# Reading a minibinder interface on D-aminoacyl-tRNA deacylase

The target, a bacterial D-aminoacyl-tRNA deacylase: MRAFVQRVTQASVAVAKEDYERSIEQGFLIFFGVSAFDTEEDYQFILRKIKSLRIFSDEDGKMNLSLKQVNGEILLVSQFTLYGSVKNNNRPSFTNSANPTMATMYYERLISDLSLDYTVKTGIFGADMKVSLLNDGPVSILIDSKEA

The starting 90-residue minibinder: DDPVTVDDDGNAVATLPDGSELRFRLDVVTVSGKPSDANIPDNPTESNVIAALFEYAMAKFSGASPEQVANYRRFFRRVLRRWRRERAAQ

The target site comprised a sheet face bearing F4, Q6, F31, S140 and L142, the K130–N135 strand, and loops around Q79–K87, P138 and E147. The binder laid helix 1 across the sheet face and strand 4 beside the target strand. All structures and effects here were computed, not measured. Each round was built on, and compared with, the best design so far, called the reference.

## Round 1

With L26T/E46R, predicted binding held about steady. R46 turned a repulsion with target E147 into a salt bridge, but T26 gave up the leucine's contact with target F31, and contacts with target Q6 and P138 also disappeared. Gains and losses may have cancelled; the starting design remained the reference.

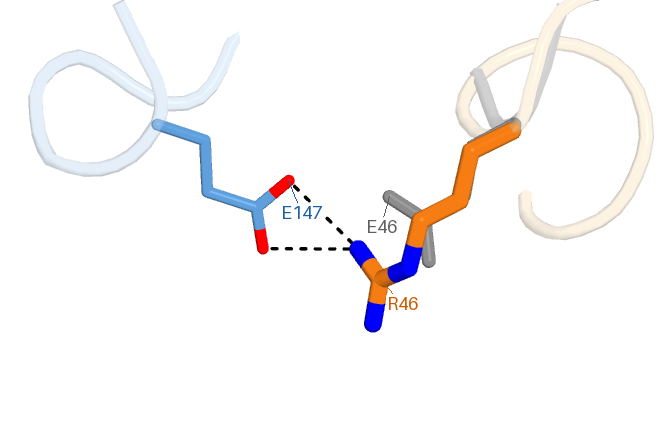
E46R beside target E147, the old binder overlaid on the new pose, with the old side chain gray, the new orange and target residues blue. The close-ups each come from a single predicted structure, whose polar contacts are dashed; some don't hold up in repeat predictions, and the text doesn't count them.

## Round 2

Under V28F/G33R/N39Q/M58Q, the computed affinity moved upward. F28 traded a backbone hydrogen bond to target V131 for packing against target F31 and V131. Q58 replaced methionine's packing with a hydrogen bond to target Q6, Q39 bonded to the target P138 backbone, and R33 grazed that loop. Aromatic cover and well-placed amides plausibly shared the credit, and all four were kept.

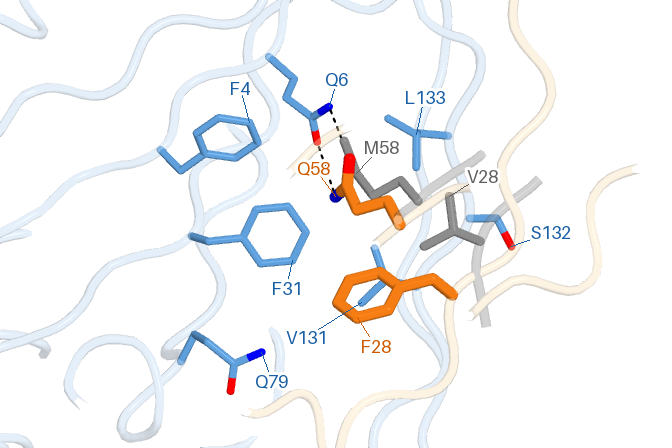
M58Q and V28F with target F4, Q6, F31 and V131.

## Round 3

L22E/Q58K greatly weakened predicted binding, leaving no reliable model of the complex. Binder L22 had rested against target L82, and Q58 had bonded to target Q6. Both substitutions put charge near hydrophobic surface, where shedding water was probably costly. The reference stood.

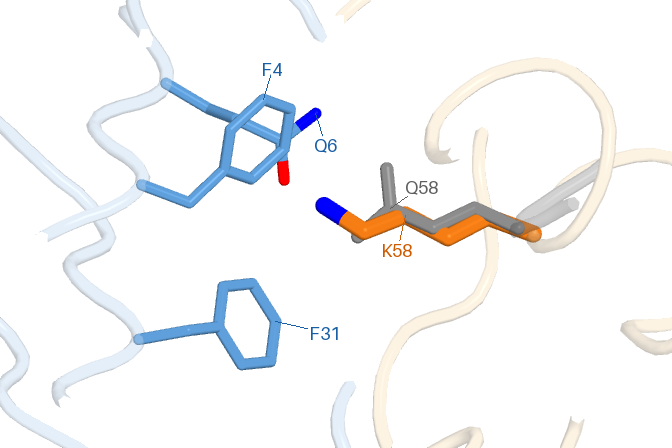
Q58K, overlaid on the earlier pose, near target F4, Q6 and F31.

## Round 4

Binding after R25S/F54L was predicted to be stronger. R25 had leaned on target F80, whereas the small S25 hydrogen-bonded to target Q79. L54 kept the contact with target F4 but released target F31. Less bulk may have let the surfaces settle together, and this pair became part of the reference.

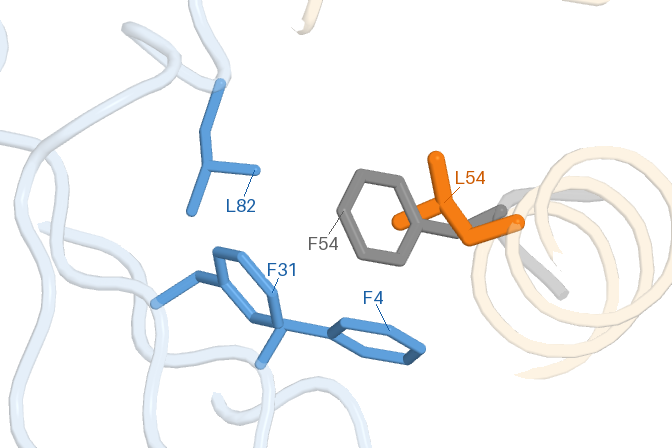
F54L among target F4, F31 and L82.

## Round 5

With E46D/E55G, modelled binding weakened sharply. G55 lost the glutamate's hydrogen bond to target S140 and its packing there and at P138; glycine also tends to destabilize helices. D46 sat unfavorably near target E147, and binder F28 lost target V131. Neither substitution was kept.

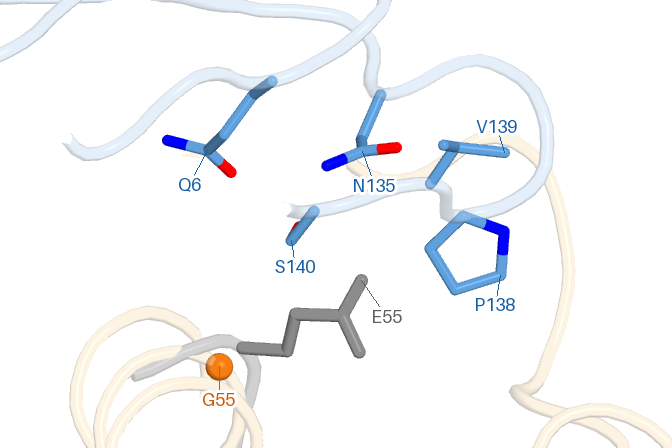
E55G near target Q6, P138 and S140.

## Round 6

Under D27H/P35M, the predicted affinity moved downward. H27 still touched target K130 and added a backbone bond to V131, while M35 stayed against target P138. However, binder S25 lost its bond to target Q79. That loss, or giving up proline's rigidity, might explain the decline. The reference was unchanged.

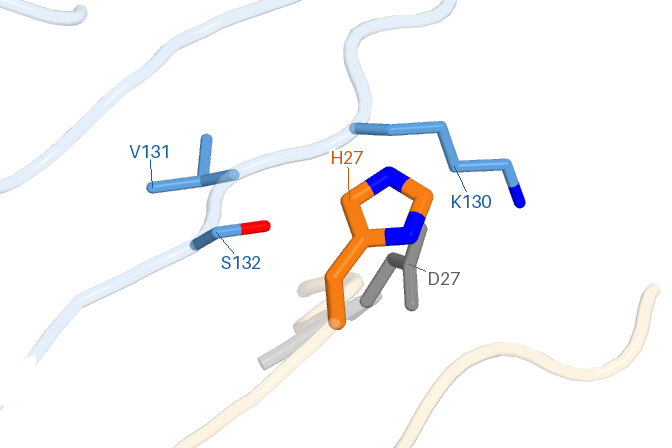
D27H alongside target K130, V131 and S132.

## Round 7

Q58V/Y72L severely weakened computed binding, and no dependable pose emerged. Valine could not reproduce Q58's hydrogen bond to target Q6, and leucine removed the ring that had met target P138, a favorable partner for aromatics. Either could have mattered, and both were dropped.

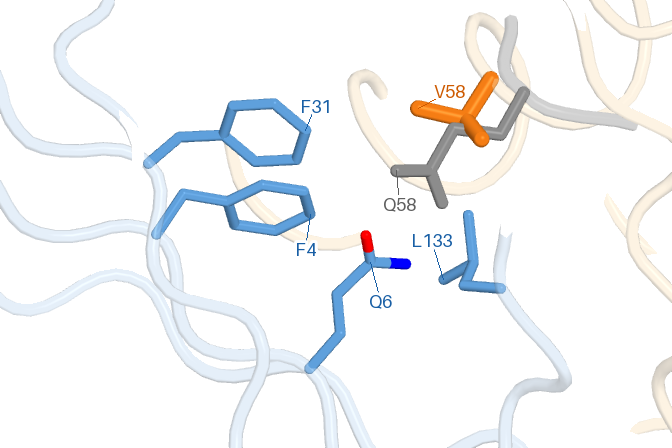
Q58V with target F4, Q6, F31 and L133.

## Round 8

Binding after V31Q/E55D was stronger in the prediction. Binder V31 had only brushed the target strand; Q31 made backbone hydrogen bonds with target L133 and N135 and lay against L134, extending the strand pairing. The shorter D55 gave up some packing but bonded to both target Q6 and S140. Binder S20 also gained contact with target G84. The richer hydrogen bonding probably helped, and this became the reference.

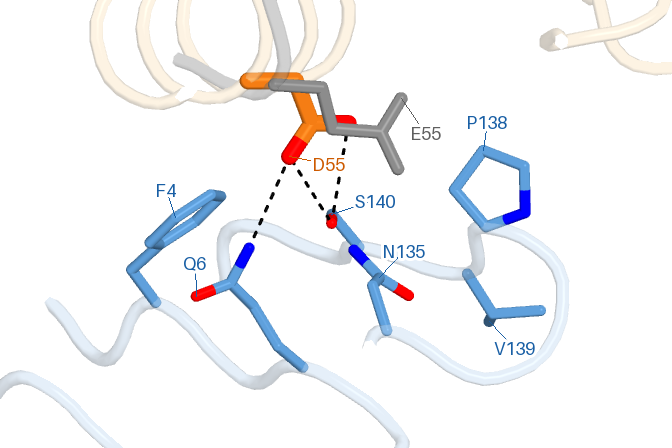
E55D with target Q6, N135, P138 and S140.

## Round 9

With Q31E/I50R, predicted binding fell steeply, and the binder could not be placed with confidence. I50 had covered target L142, a hydrophobic spot that arginine would likely suit poorly. E31 added charge where the neutral amide had lain against target L134. The reference stayed.

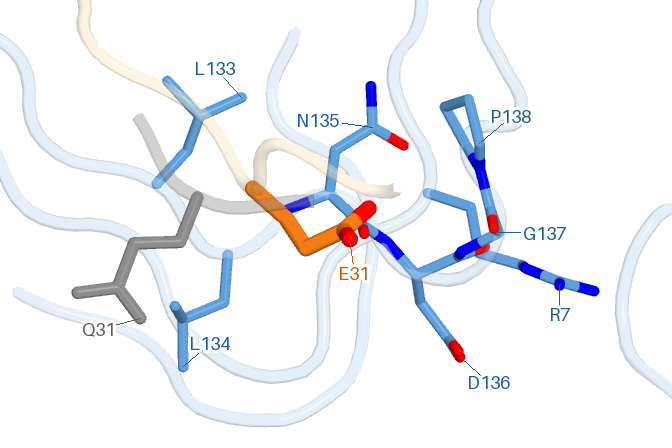
Q31E, overlaid on the earlier pose, beside target L133, L134 and N135.

## Round 10

Under V29E/E46S, the modelled affinity declined. E29 preserved valine's backbone bonds to target V131 and L133, adding a salt bridge to K130 and a hydrogen bond to S132. S46 made a backbone-mediated bond with target E147, but binder E21 lost its pairing with target S85. These largely favorable contacts did not explain the result, though valine is the better strand former. Neither substitution was retained.

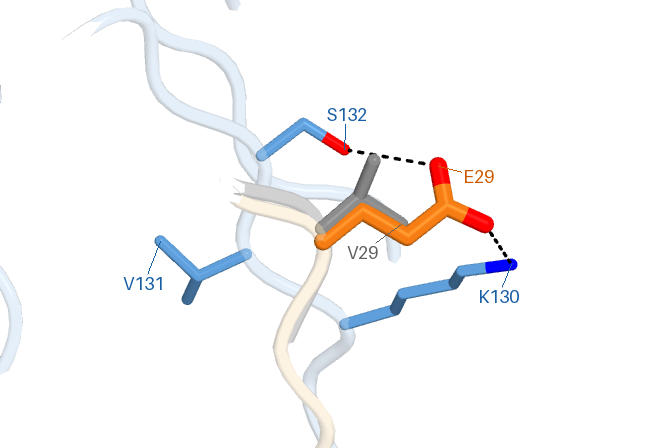
V29E against target K130, V131 and S132.

## Round 11

Q31L/A51L greatly weakened predicted binding, yielding no credible complex. Binder A51 had lightly touched target F4, S140 and L142, so leucine may have overfilled a tight space. L31 could in principle keep Q31's backbone bonds, though it lacked the amide. Both were discarded.

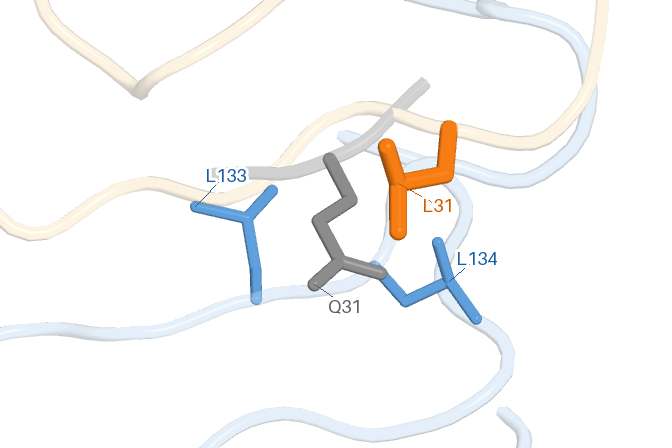
Q31L beside target L133 and L134.

## Round 12

Binding after R33L/E46L was computed to be far weaker, with no trustworthy pose. R33 had only skimmed target G137 and P138, and E46 target E147, so lost contacts hardly accounted for this. Perhaps these peripheral positions needed polar side chains. The reference held.

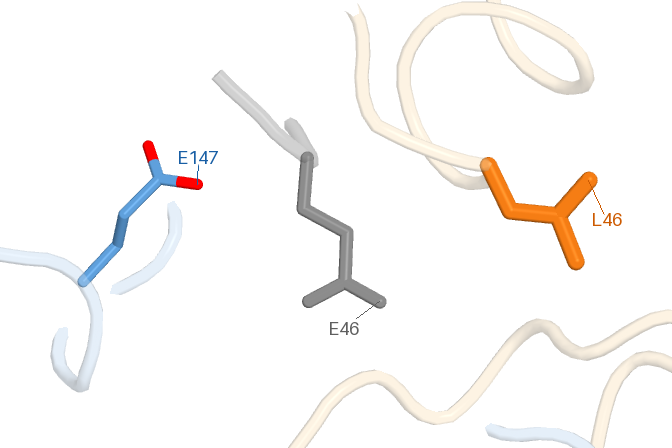
E46L, overlaid on the earlier pose, near target E147.

## Round 13

With F28K/S47D, predicted binding dropped heavily and the pose became uncertain. K28 removed the ring covering target F31 and V131. S47 had touched target L142 and hydrogen-bonded to E147, where aspartate would presumably face a like charge. Neither was carried forward.

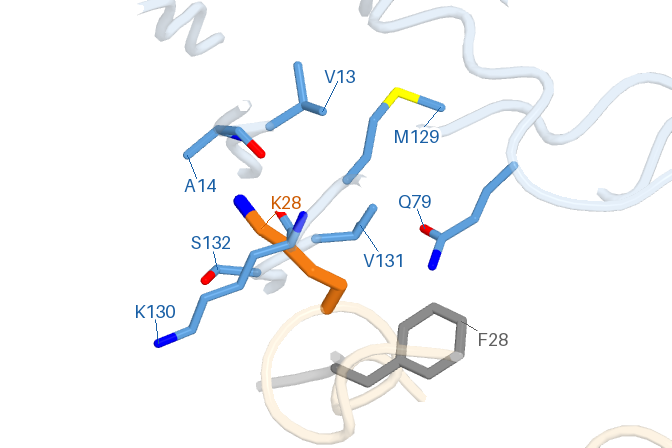
F28K, overlaid on the earlier pose, near target M129, K130 and V131.

## Round 14

Under T45I/A51R, the expected affinity moved far downward, without a convincing docked model. Isoleucine lacked the hydroxyl through which T45 could bond to target E147. Arginine, like leucine earlier, may have been too large for binder position 51. The reference remained.

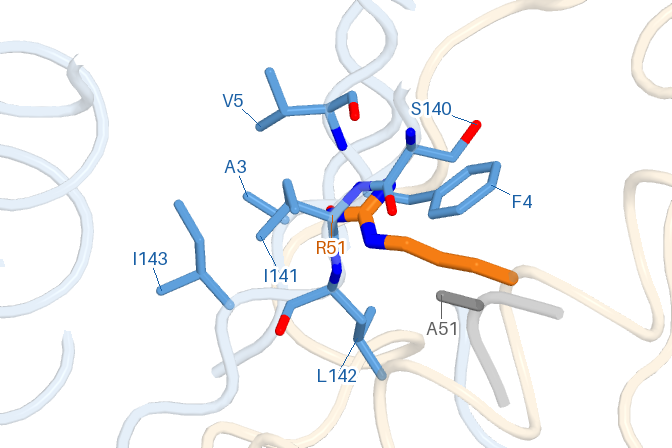
A51R, overlaid on the earlier pose, facing target F4, S140 and L142.

## Round 15

D18L/R33W markedly weakened modelled binding, and the complex was not reliably predicted. Binder D18 had made no consistent target contact and R33 only glancing ones, so the contacts offered little explanation. Hydrophobic residues may have disturbed these binder loops. Both were set aside.

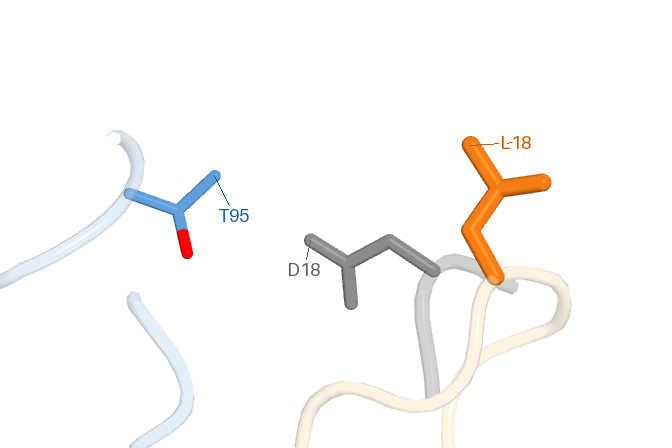
D18L, overlaid on the earlier pose, with target T95.

## Round 16

Binding after S32P/T45N was predicted to be much weaker, again without a secure pose. S32 had bonded to the target N135 backbone, and proline has neither a hydroxyl nor a backbone NH to donate. Asparagine may have had the wrong geometry to replace T45's bond to target E147. The reference stood.

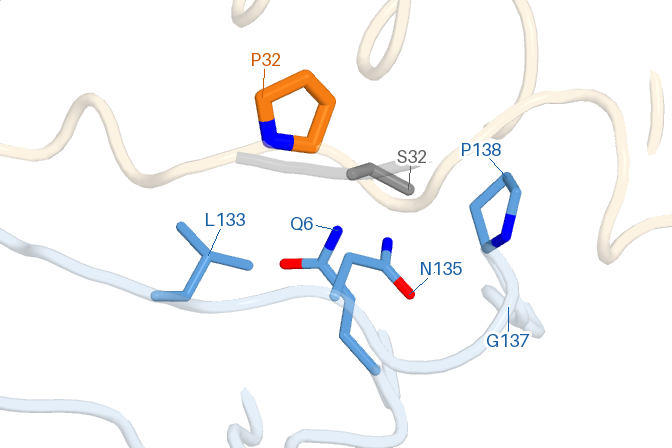
S32P, overlaid on the earlier pose, near target N135, G137 and P138.

## Round 17

With L16F/E21D/D27E/S32D, computed binding weakened substantially. F16 remained marginal, and E27 kept the contacts with target K130 and V131. But D21 lost the backbone pairing with target S85, and D32 the bond to target N135. Binder Q31's backbone bonds and T30's contact with target L133 went too, suggesting that the paired strands had frayed. None was kept.

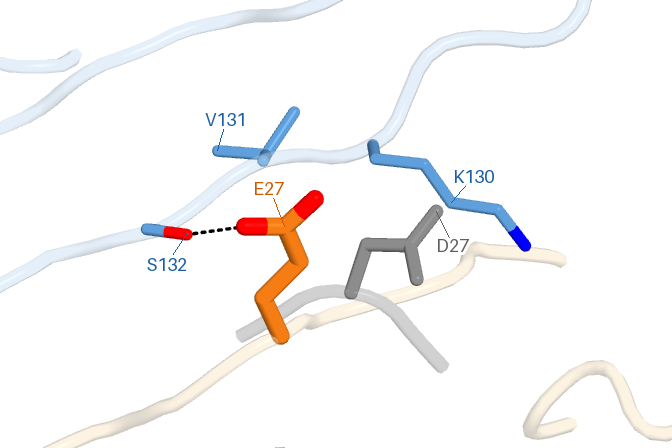
D27E beside target K130, V131 and S132, the old binder overlaid on the new pose.

## What the target wants

The best design came from round 8 and carried R25S/V28F/V31Q/G33R/N39Q/F54L/E55D/M58Q. It had a confidently modelled interface and far stronger predicted binding than the start.

Its sequence: DDPVTVDDDGNAVATLPDGSELRFSLDFVTQSRKPSDAQIPDNPTESNVIAALLDYAQAKFSGASPEQVANYRRFFRRVLRRWRRERAAQ

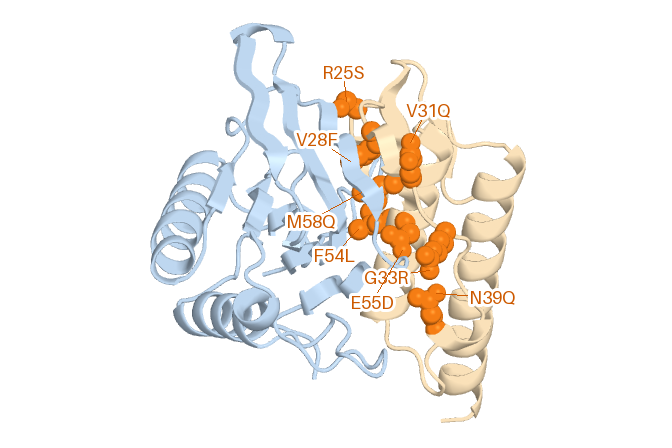
The whole final complex, with the target pale blue, the binder pale orange and side chains that differ from the start as orange spheres.

Substitutions always came in groups, so individual preferences are inferences. The predictions favor backbone pairing of binder D27, V29 and Q31 with target V131–N135, and of binder E21 with target S85. They favor hydrophobic cover from binder L22, F24 and L54 around target F80, from F28 on target F31, from I50 on target L142, and from P35 and Y72 on target P138.

The favored polar contacts are binder S25 to target Q79, S32 to N135, Q39 to the P138 backbone, D55 to Q6 and S140, Q58 to Q6, and the hydroxyl-bearing T45 and S47 to E147.

The predictions argue against charge at binder positions 22, 28, 47, 50 and 58, bulk at 51, hydrophobic replacements at 33, glycine at 55, and anything that loosens the strand pairing around 31 and 32. An added salt bridge was not enough to improve predicted binding when other contacts gave way.